Scientist: A lysine juts from a loop of our target, a eumetazoan long-chain acyl-CoA synthetase, flanked by a leucine and a phenylalanine. The binder facing it is a nanobody, numbered sequentially rather than by an antibody scheme.

The target, possibly a single domain of the enzyme: MVHQVYVHGDSKKSCLIAVVVPELHPVEQWADKNGVQGDMESFCTNEKVKKTILDQMIAEGKKEQLKSFEQVKAITLIPEIFTVENGLLTPTLKFKRPALKIRFKQTFEDLYSTVPE

The starting nanobody: QVQLQESGGGLVQTGGSLRLSCKASGRTSDLSGMAWSRQAPGKQREFVASILLIIALPYYSGSVKGRFTVSRDNAKETVYLQMNDLKPEDSAVYYCAARDEDYSELGSERYDYWGRGTQVTVSS

Predicted starting complex, target first:
């Protein structure tokens, strides 16, 4: 259900957070099974979609015995992909971390505020 | 900089299982992801599975989802591909790949390092 993910950490925090671009077709299949209707933008604001994706990420981390500080504890979903054209990726399709920190500064602060210290 | 070595290939009957391993060596601390791709004779190389190493997040092609499992070791230097319920169409050379920075797409074929491959042959 994840197409793109940017994992963010802060050395002063005890966990990771992430910005997730959902994979549309698997989310649509999940939505049909769960009686949820919408498009990518509405799915990205749906708390049940977010919880489903986060729970899957946590389950994979536990299966692989990630330590607590290596686990993602909060996510936000966005509908727009990361691209070279929107300035978030290099021409080789790697993340531009300084640009992402600027673009998502408030988002990272909000996400960490939702996680117990 | 980074070398990849696959192992575990071989001959197996339809319905059987194999486990592939890929050991990364060299400057491995910067690796962000590892993946498996495969190429059958006369066909284009196709994505099989990947894992984002930092959070152990897997991604699978539709053709193998539910049958194959990708995993990693705690040191993030070895990835595994557990292949169950193998079919003749799974026969291919399986390549390990790795990337050293934050590539955005989990299902991408864009990798910085490639192994030499290991042959998997599934007999009918």
């Amino acid at each position: 259900m994840v197409h793109q993910v940017y994992v963010h950490g802060d050395s002063k925090k005890s966990c990771l957070i992430a910005v997730v671009v959902p994979e549309l077709h698997p989310v649509e299949q999940w939505a049909d099974k769960n009686g949820v209707q919408g498009d990518m933008e509405s799915f990205c604001t749906n708390e049940k979609v977010k919880k489903t994706i986060l729970d899957q990420m946590i389950a994979e981390g536990k299966k692989e015995q990630l330590k607590s500080f290596e686990q993602v504890k909060a996510i936000t979903l966005i509908p727009e992909i990361f691209t070279v054209e929107n300035g978030l990726l290099t021409p080789t399709l790697k993340f531009k971390r300084p640009a992402l920190k600027i673009r998502f500064k408030q988002t990272f602060e909000d996400l960490y505020s939702t996680v117990p210290e | 900089q980074v070398q990849l070595q696959e192992s575990g290939g071989g001959l197996v009957q339809t319905g059987g299982s194999l486990r592939l391993s890929c050991k990364a060596s060299g400057r491995t601390s910067d690796l962000s992801g590892m993946a498996w791709s495969r190429q059958a004779p006369g066909k284009q190389r196709e994505f099989v599975a990947s894992i984002l190493l930092i959070i152990a997040l897997p991604y699978y092609s539709g053709s193998v989802k539910g049958r194959f499992t990708v995993s990693r070791d705690n040191a993030k230097e070895t990835v595994y591909l557990q292949m169950n319920d193998l079919k003749p169409e799974d026969s291919a050379v399986y390549y390990c790949a790795a990337r050293d920075e934050d590539y955005s797409e989990l299902g991408s074929e864009r990798y910085d390092y490639w192994g030499r491959g290991t042959q998997v042959t599934v007999s009918s």

How do they meet?

Colleague: That lysine, target K94, forms a salt bridge with D100 in the binder's CDR3, a loop that also runs along the target strand at H3 to V5. CDR2 lies against hydrophobic target residues and the helix carrying E60 and E64. Every structure and binding outcome here comes from computation, and none is measured.

Scientist: The starting design is the current lead. Is binding preserved in a trial of A56G?

Colleague: No, predicted binding is greatly reduced. A56, in CDR2, rests against target E64, and the glycine variant cannot be placed reliably on the target. Glycine removes a methyl group and loosens the backbone, and either could matter.

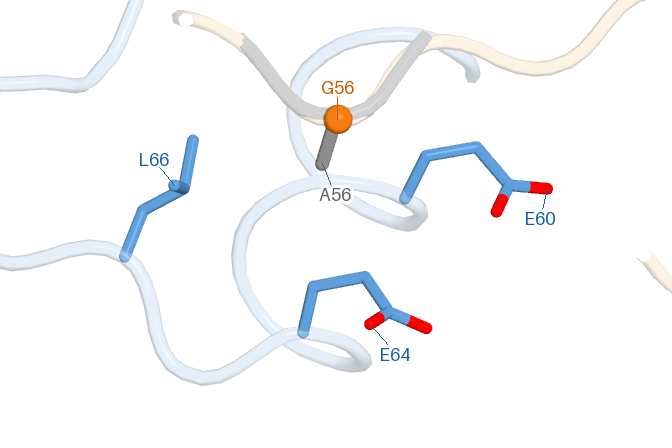
A56G laid onto the earlier pose near target E60, E64 and L66, with the old side chain gray, the new residue orange and target residues blue. Throughout, dashed lines are the polar contacts of just the one model drawn; the text counts only contacts that most of the models share.

Scientist: What is the impact of P58N on binding strength?

Colleague: It decreases sharply in the prediction. This CDR2 proline leans on target E60, and with asparagine no trustworthy complex emerges. The ring may both supply contact and hold the loop in shape.

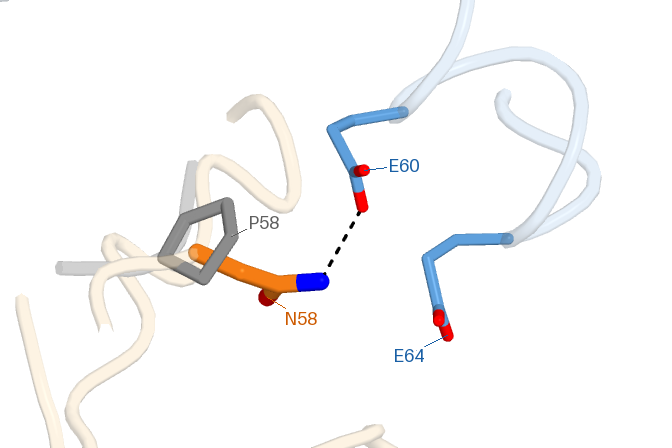
P58N with target E60 and E64.

Scientist: In which direction do A56P and D102S together push binding?

Colleague: Far downward, as modelled. Besides altering the alanine beside target E64, this removes a CDR3 aspartate that pairs with target R97 and shares a backbone hydrogen bond with target F95. Serine cannot form that salt bridge, but the variant's placement is uncertain, and neither change can be blamed alone.

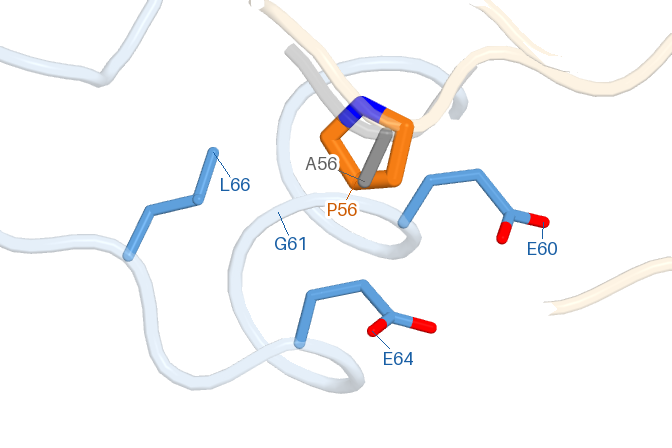
A56P with target E60, G61, E64 and L66.

Scientist: Does the Y59R variant preserve binding?

Colleague: No, it is predicted to bind far more weakly. Y59, in CDR2, lies against target E23 and hydrogen-bonds to it. Arginine looks like a natural partner for glutamate, yet it yields no dependable pose. Perhaps the ring's shape matters more than opposite charge.

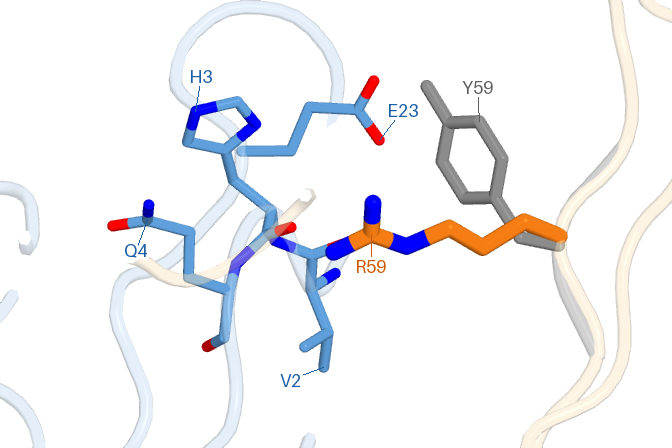
Y59R laid onto the earlier pose, with target V2, H3, Q4 and E23.

Scientist: How do D100L and R110M together affect binding strength?

Colleague: Computed strength falls steeply. In CDR3, D100 pairs with target K94 and R110 rests on target L93. Both become nonpolar, which rules out that salt bridge, but without a reliable pose or separate trials I cannot divide the loss between them.

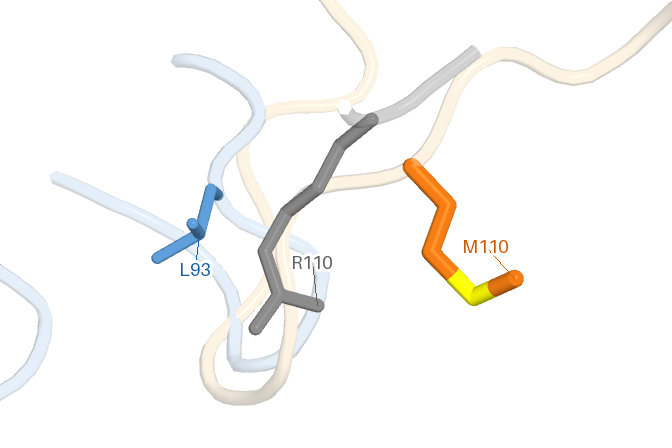
R110M laid onto the earlier pose, with target L93.

Scientist: Which way does L52R move binding?

Colleague: Strongly downward in the prediction. L52, in CDR2, only grazes target V5 and V7, and the arginine variant finds no convincing placement. A long, charged side chain is probably hard to accommodate beside those valines.

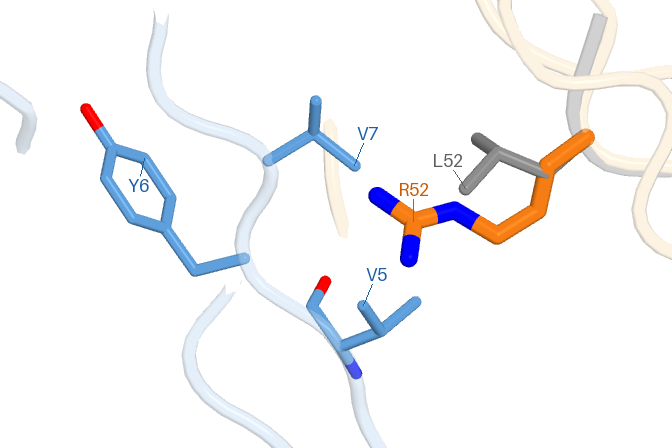
L52R laid onto the earlier pose, with target V5, Y6 and V7.

Scientist: Is binding maintained with D100W and L106F?

Colleague: No, predicted binding is reduced, so the starting design remains the current lead. F106 keeps the leucine's contacts with target V2 and V5 and its backbone hydrogen bond to target H3. W100 gives up the salt bridge to target K94 and finds no steady partner, while binder D102 loses its backbone bond to target F95. That casts suspicion on D100W without isolating it.

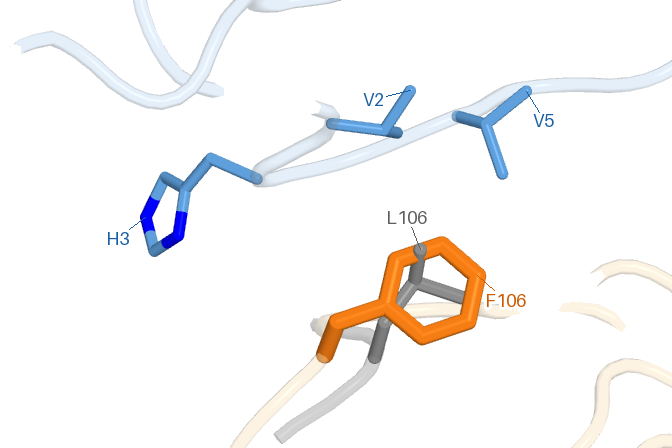
L106F with target V2, H3 and V5.

Scientist: Tell me the impact of E101G with S104A.

Colleague: Predicted binding strength increases, and this becomes the current lead. In CDR3, position 101 only brushes target K94 before and after. A104 loses the serine's hydrogen bond to target Q4, stays against target Q4, L89 and F95, and gains a backbone-to-backbone hydrogen bond with target V5. A methyl group may suit that largely nonpolar spot, and glycine may help the loop settle, but their contributions are not separated.

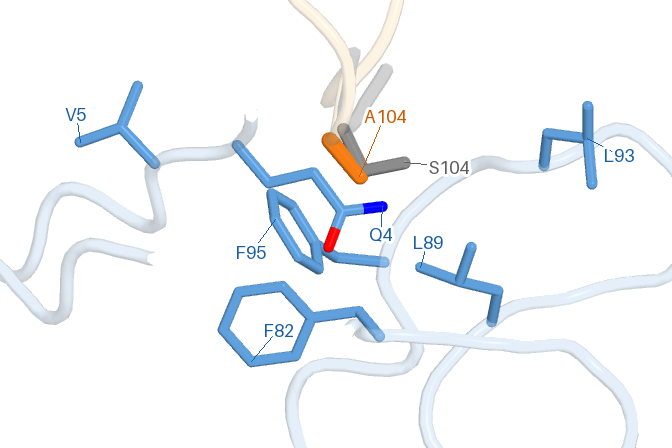
S104A with target Q4, V5, F82, L89, L93 and F95.

Scientist: Starting from that design, where does D30G push binding?

Colleague: Nowhere; the prediction stays about level, and the change is not kept. Neither residue at this CDR1 position makes lasting contact with the target, which probably explains the indifference.

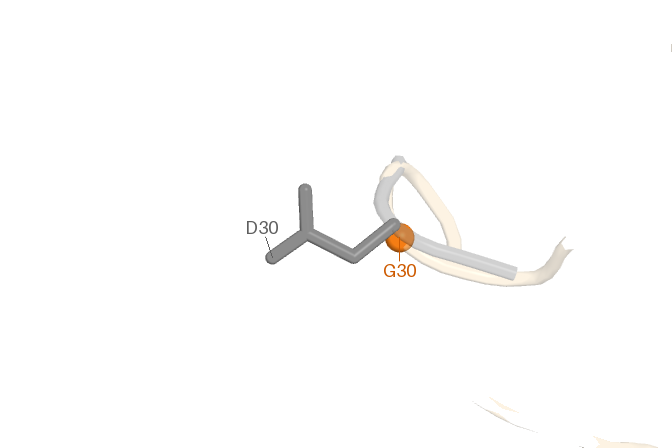
D30G, with no target residue close enough to draw.

Scientist: Is binding preserved with Y103L?

Colleague: Preserved and greatly improved in the prediction, making this the current lead. The CDR3 tyrosine lies against target K94, whereas leucine just skims target V5. The gains appear elsewhere: binder R99 now hydrogen-bonds to the backbone of target T92 and L93, and binder D102 settles against K94. In exchange, D102 loses its backbone-to-backbone bond with target F95, and binder A104 leaves target Q4 and L89. My inference is that removing the bulky ring lets CDR3 fit better around the lysine's loop.

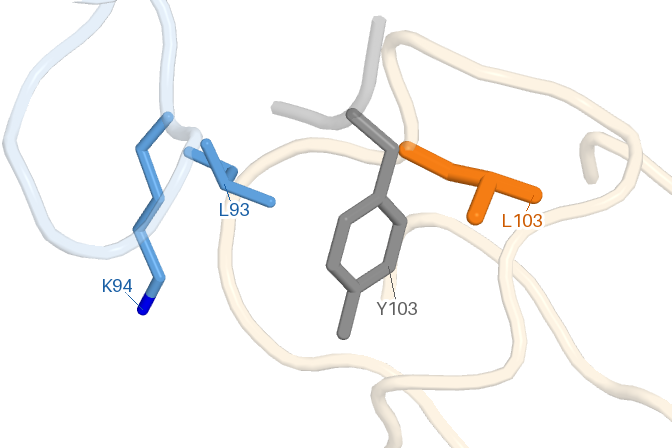
Y103L with target L93 and K94.

Scientist: What do P58K and G101Y together do to binding strength?

Colleague: It drops a long way in the model. K58 trades the proline's contact with target E60 for salt bridges to both E60 and E64. Y101 presses against target K94, and A104 regains target L89, but R99 loses its bonds to the target backbone. The new contacts apparently cannot make up for losing those bonds, the proline's rigidity, or both.

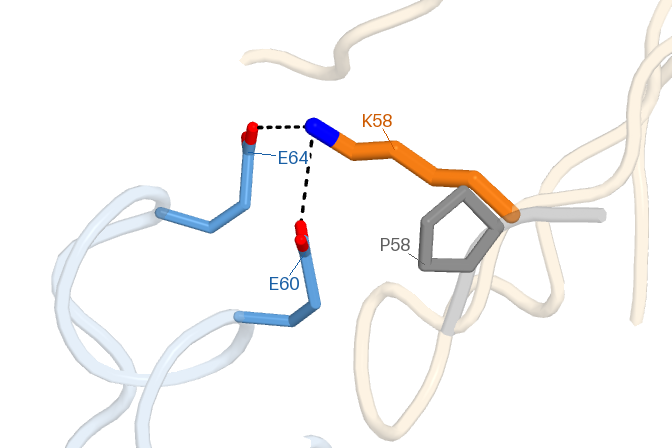
P58K with target E60 and E64.

Scientist: In which direction does G101S take binding?

Colleague: Downward, by prediction, so the glycine stays. Serine meets target K94 more closely and hydrogen-bonds to it, and A104 picks up target F82 and L89. However, R99 again lets go of target T92 and L93, and D102 no longer lies against K94. As with tyrosine, a side chain that engages the lysine from position 101 seems to compete with the arrangement that anchors R99.

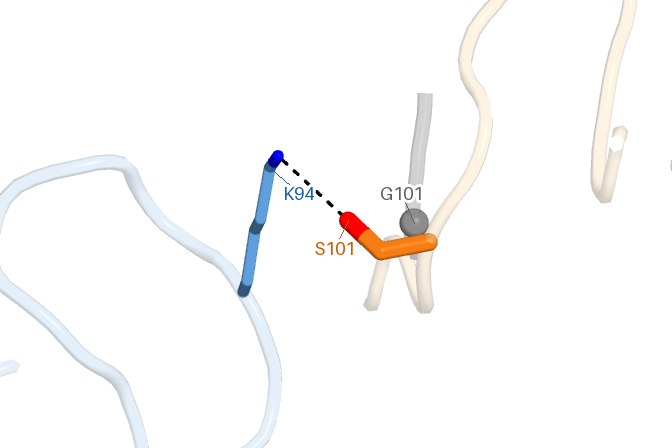
G101S with target K94.

Scientist: Does binding hold up with Y59R and R110Y together?

Colleague: No, it is expected to be much weaker. R59 does form a salt bridge with target E23, replacing the tyrosine's hydrogen bond and close fit, and Y110 still rests on target L93. Binder R99 and D112 gain contacts with target K94, but D102 loses its contact there and its hydrogen bond to the target F95 backbone, and L106 leaves target V5. Since Y59R does badly alone, R110Y need not be at fault.

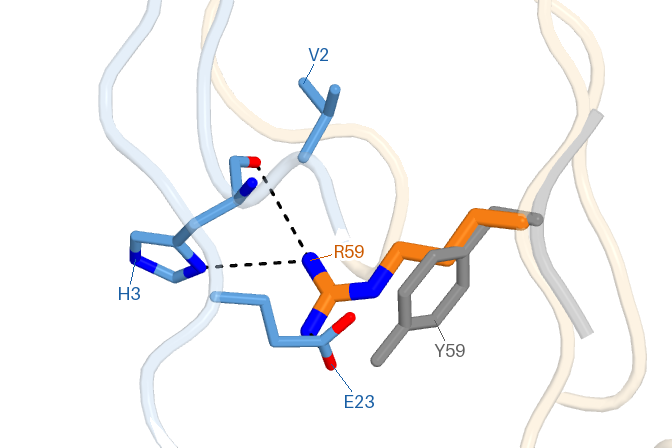
Y59R with target V2, H3 and E23.

Scientist: What is the effect of L52S with Y59E?

Colleague: Predicted binding strength decreases greatly, with no credible complex to inspect. Serine puts a polar group where leucine approaches target V5 and V7, and glutamate would face the like charge of target E23. Either could contribute.

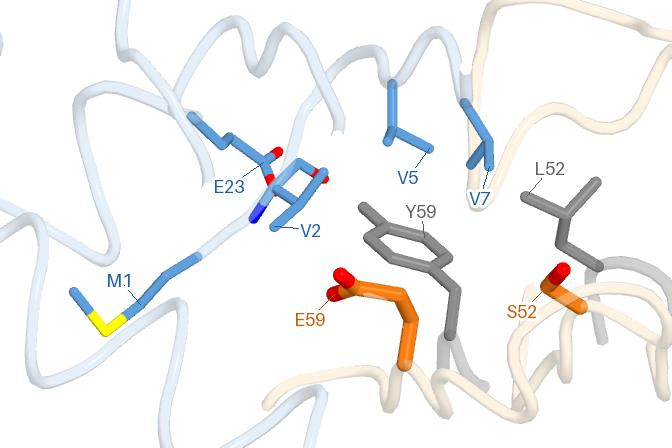
Y59E and L52S with target M1, V2, V5, V7 and E23.

Scientist: Which way does I54L shift binding?

Colleague: It stays about where it is in the prediction, and the change is not carried forward. In the current lead, this CDR2 isoleucine lightly touches target L16, L66 and E70. Leucine sits more firmly against L16, but the two similarly sized hydrophobic side chains seem to serve equally well.

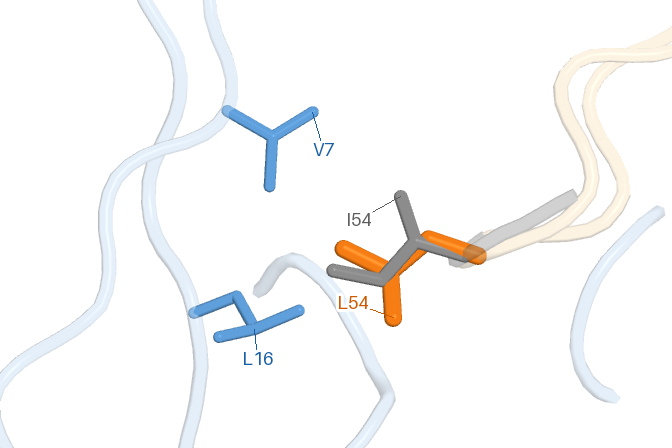
I54L with target V7 and L16.

Scientist: Which design is best overall?

Colleague: The one carrying E101G, Y103L and S104A, which is predicted to bind far better than the start and has a confidently modelled interface.

Its sequence: QVQLQESGGGLVQTGGSLRLSCKASGRTSDLSGMAWSRQAPGKQREFVASILLIIALPYYSGSVKGRFTVSRDNAKETVYLQMNDLKPEDSAVYYCAARDGDLAELGSERYDYWGRGTQVTVSS

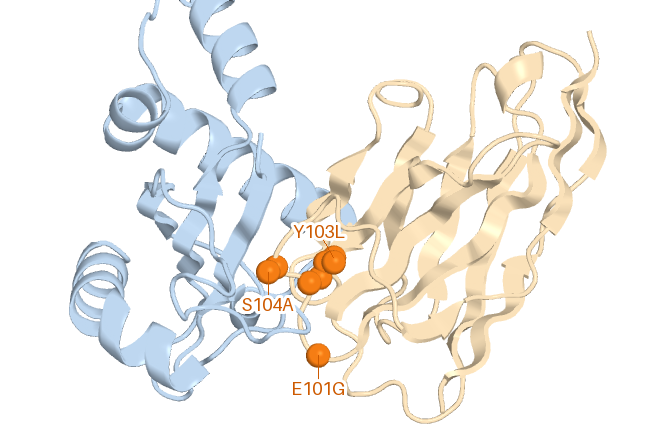
The whole final complex, with the target pale blue, the binder pale orange, and E101G, Y103L and S104A as orange spheres.

Scientist: So what does this target want from a binder?

Colleague: The predictions favor a CDR3 that grips the target's backbone. On the lysine's loop, binder R99 bonds to T92 and L93, binder D100 makes a backbone hydrogen bond with K94, and binder D102 bonds to F95 while pairing with R97. Along the target strand, binder A104 and L106 make backbone bonds to V5 and H3. Side chains fill in around these, with E105 against target H3 and Q4, the hydrophobic L106 against target V2 and V5, and R110 against target L93. Glycine at 101 and leucine rather than tyrosine at 103 are favored, as is alanine at 104, though it is only tested alongside E101G.

In CDR2, the predictions favor hydrophobic I55 against target V7 and V72, and L57 against target V2 and M57, although neither is varied. They also favor small A56 and rigid P58 beside the acidic helix, and aromatic Y59 at target E23. They argue against glycine at 56, asparagine at 58, arginine at 52 and charged replacements at 59. They also warn against adding a contact with K94 at the expense of R99's bonds, because a new hydrogen bond or salt bridge can accompany weaker predicted binding when other contacts give way.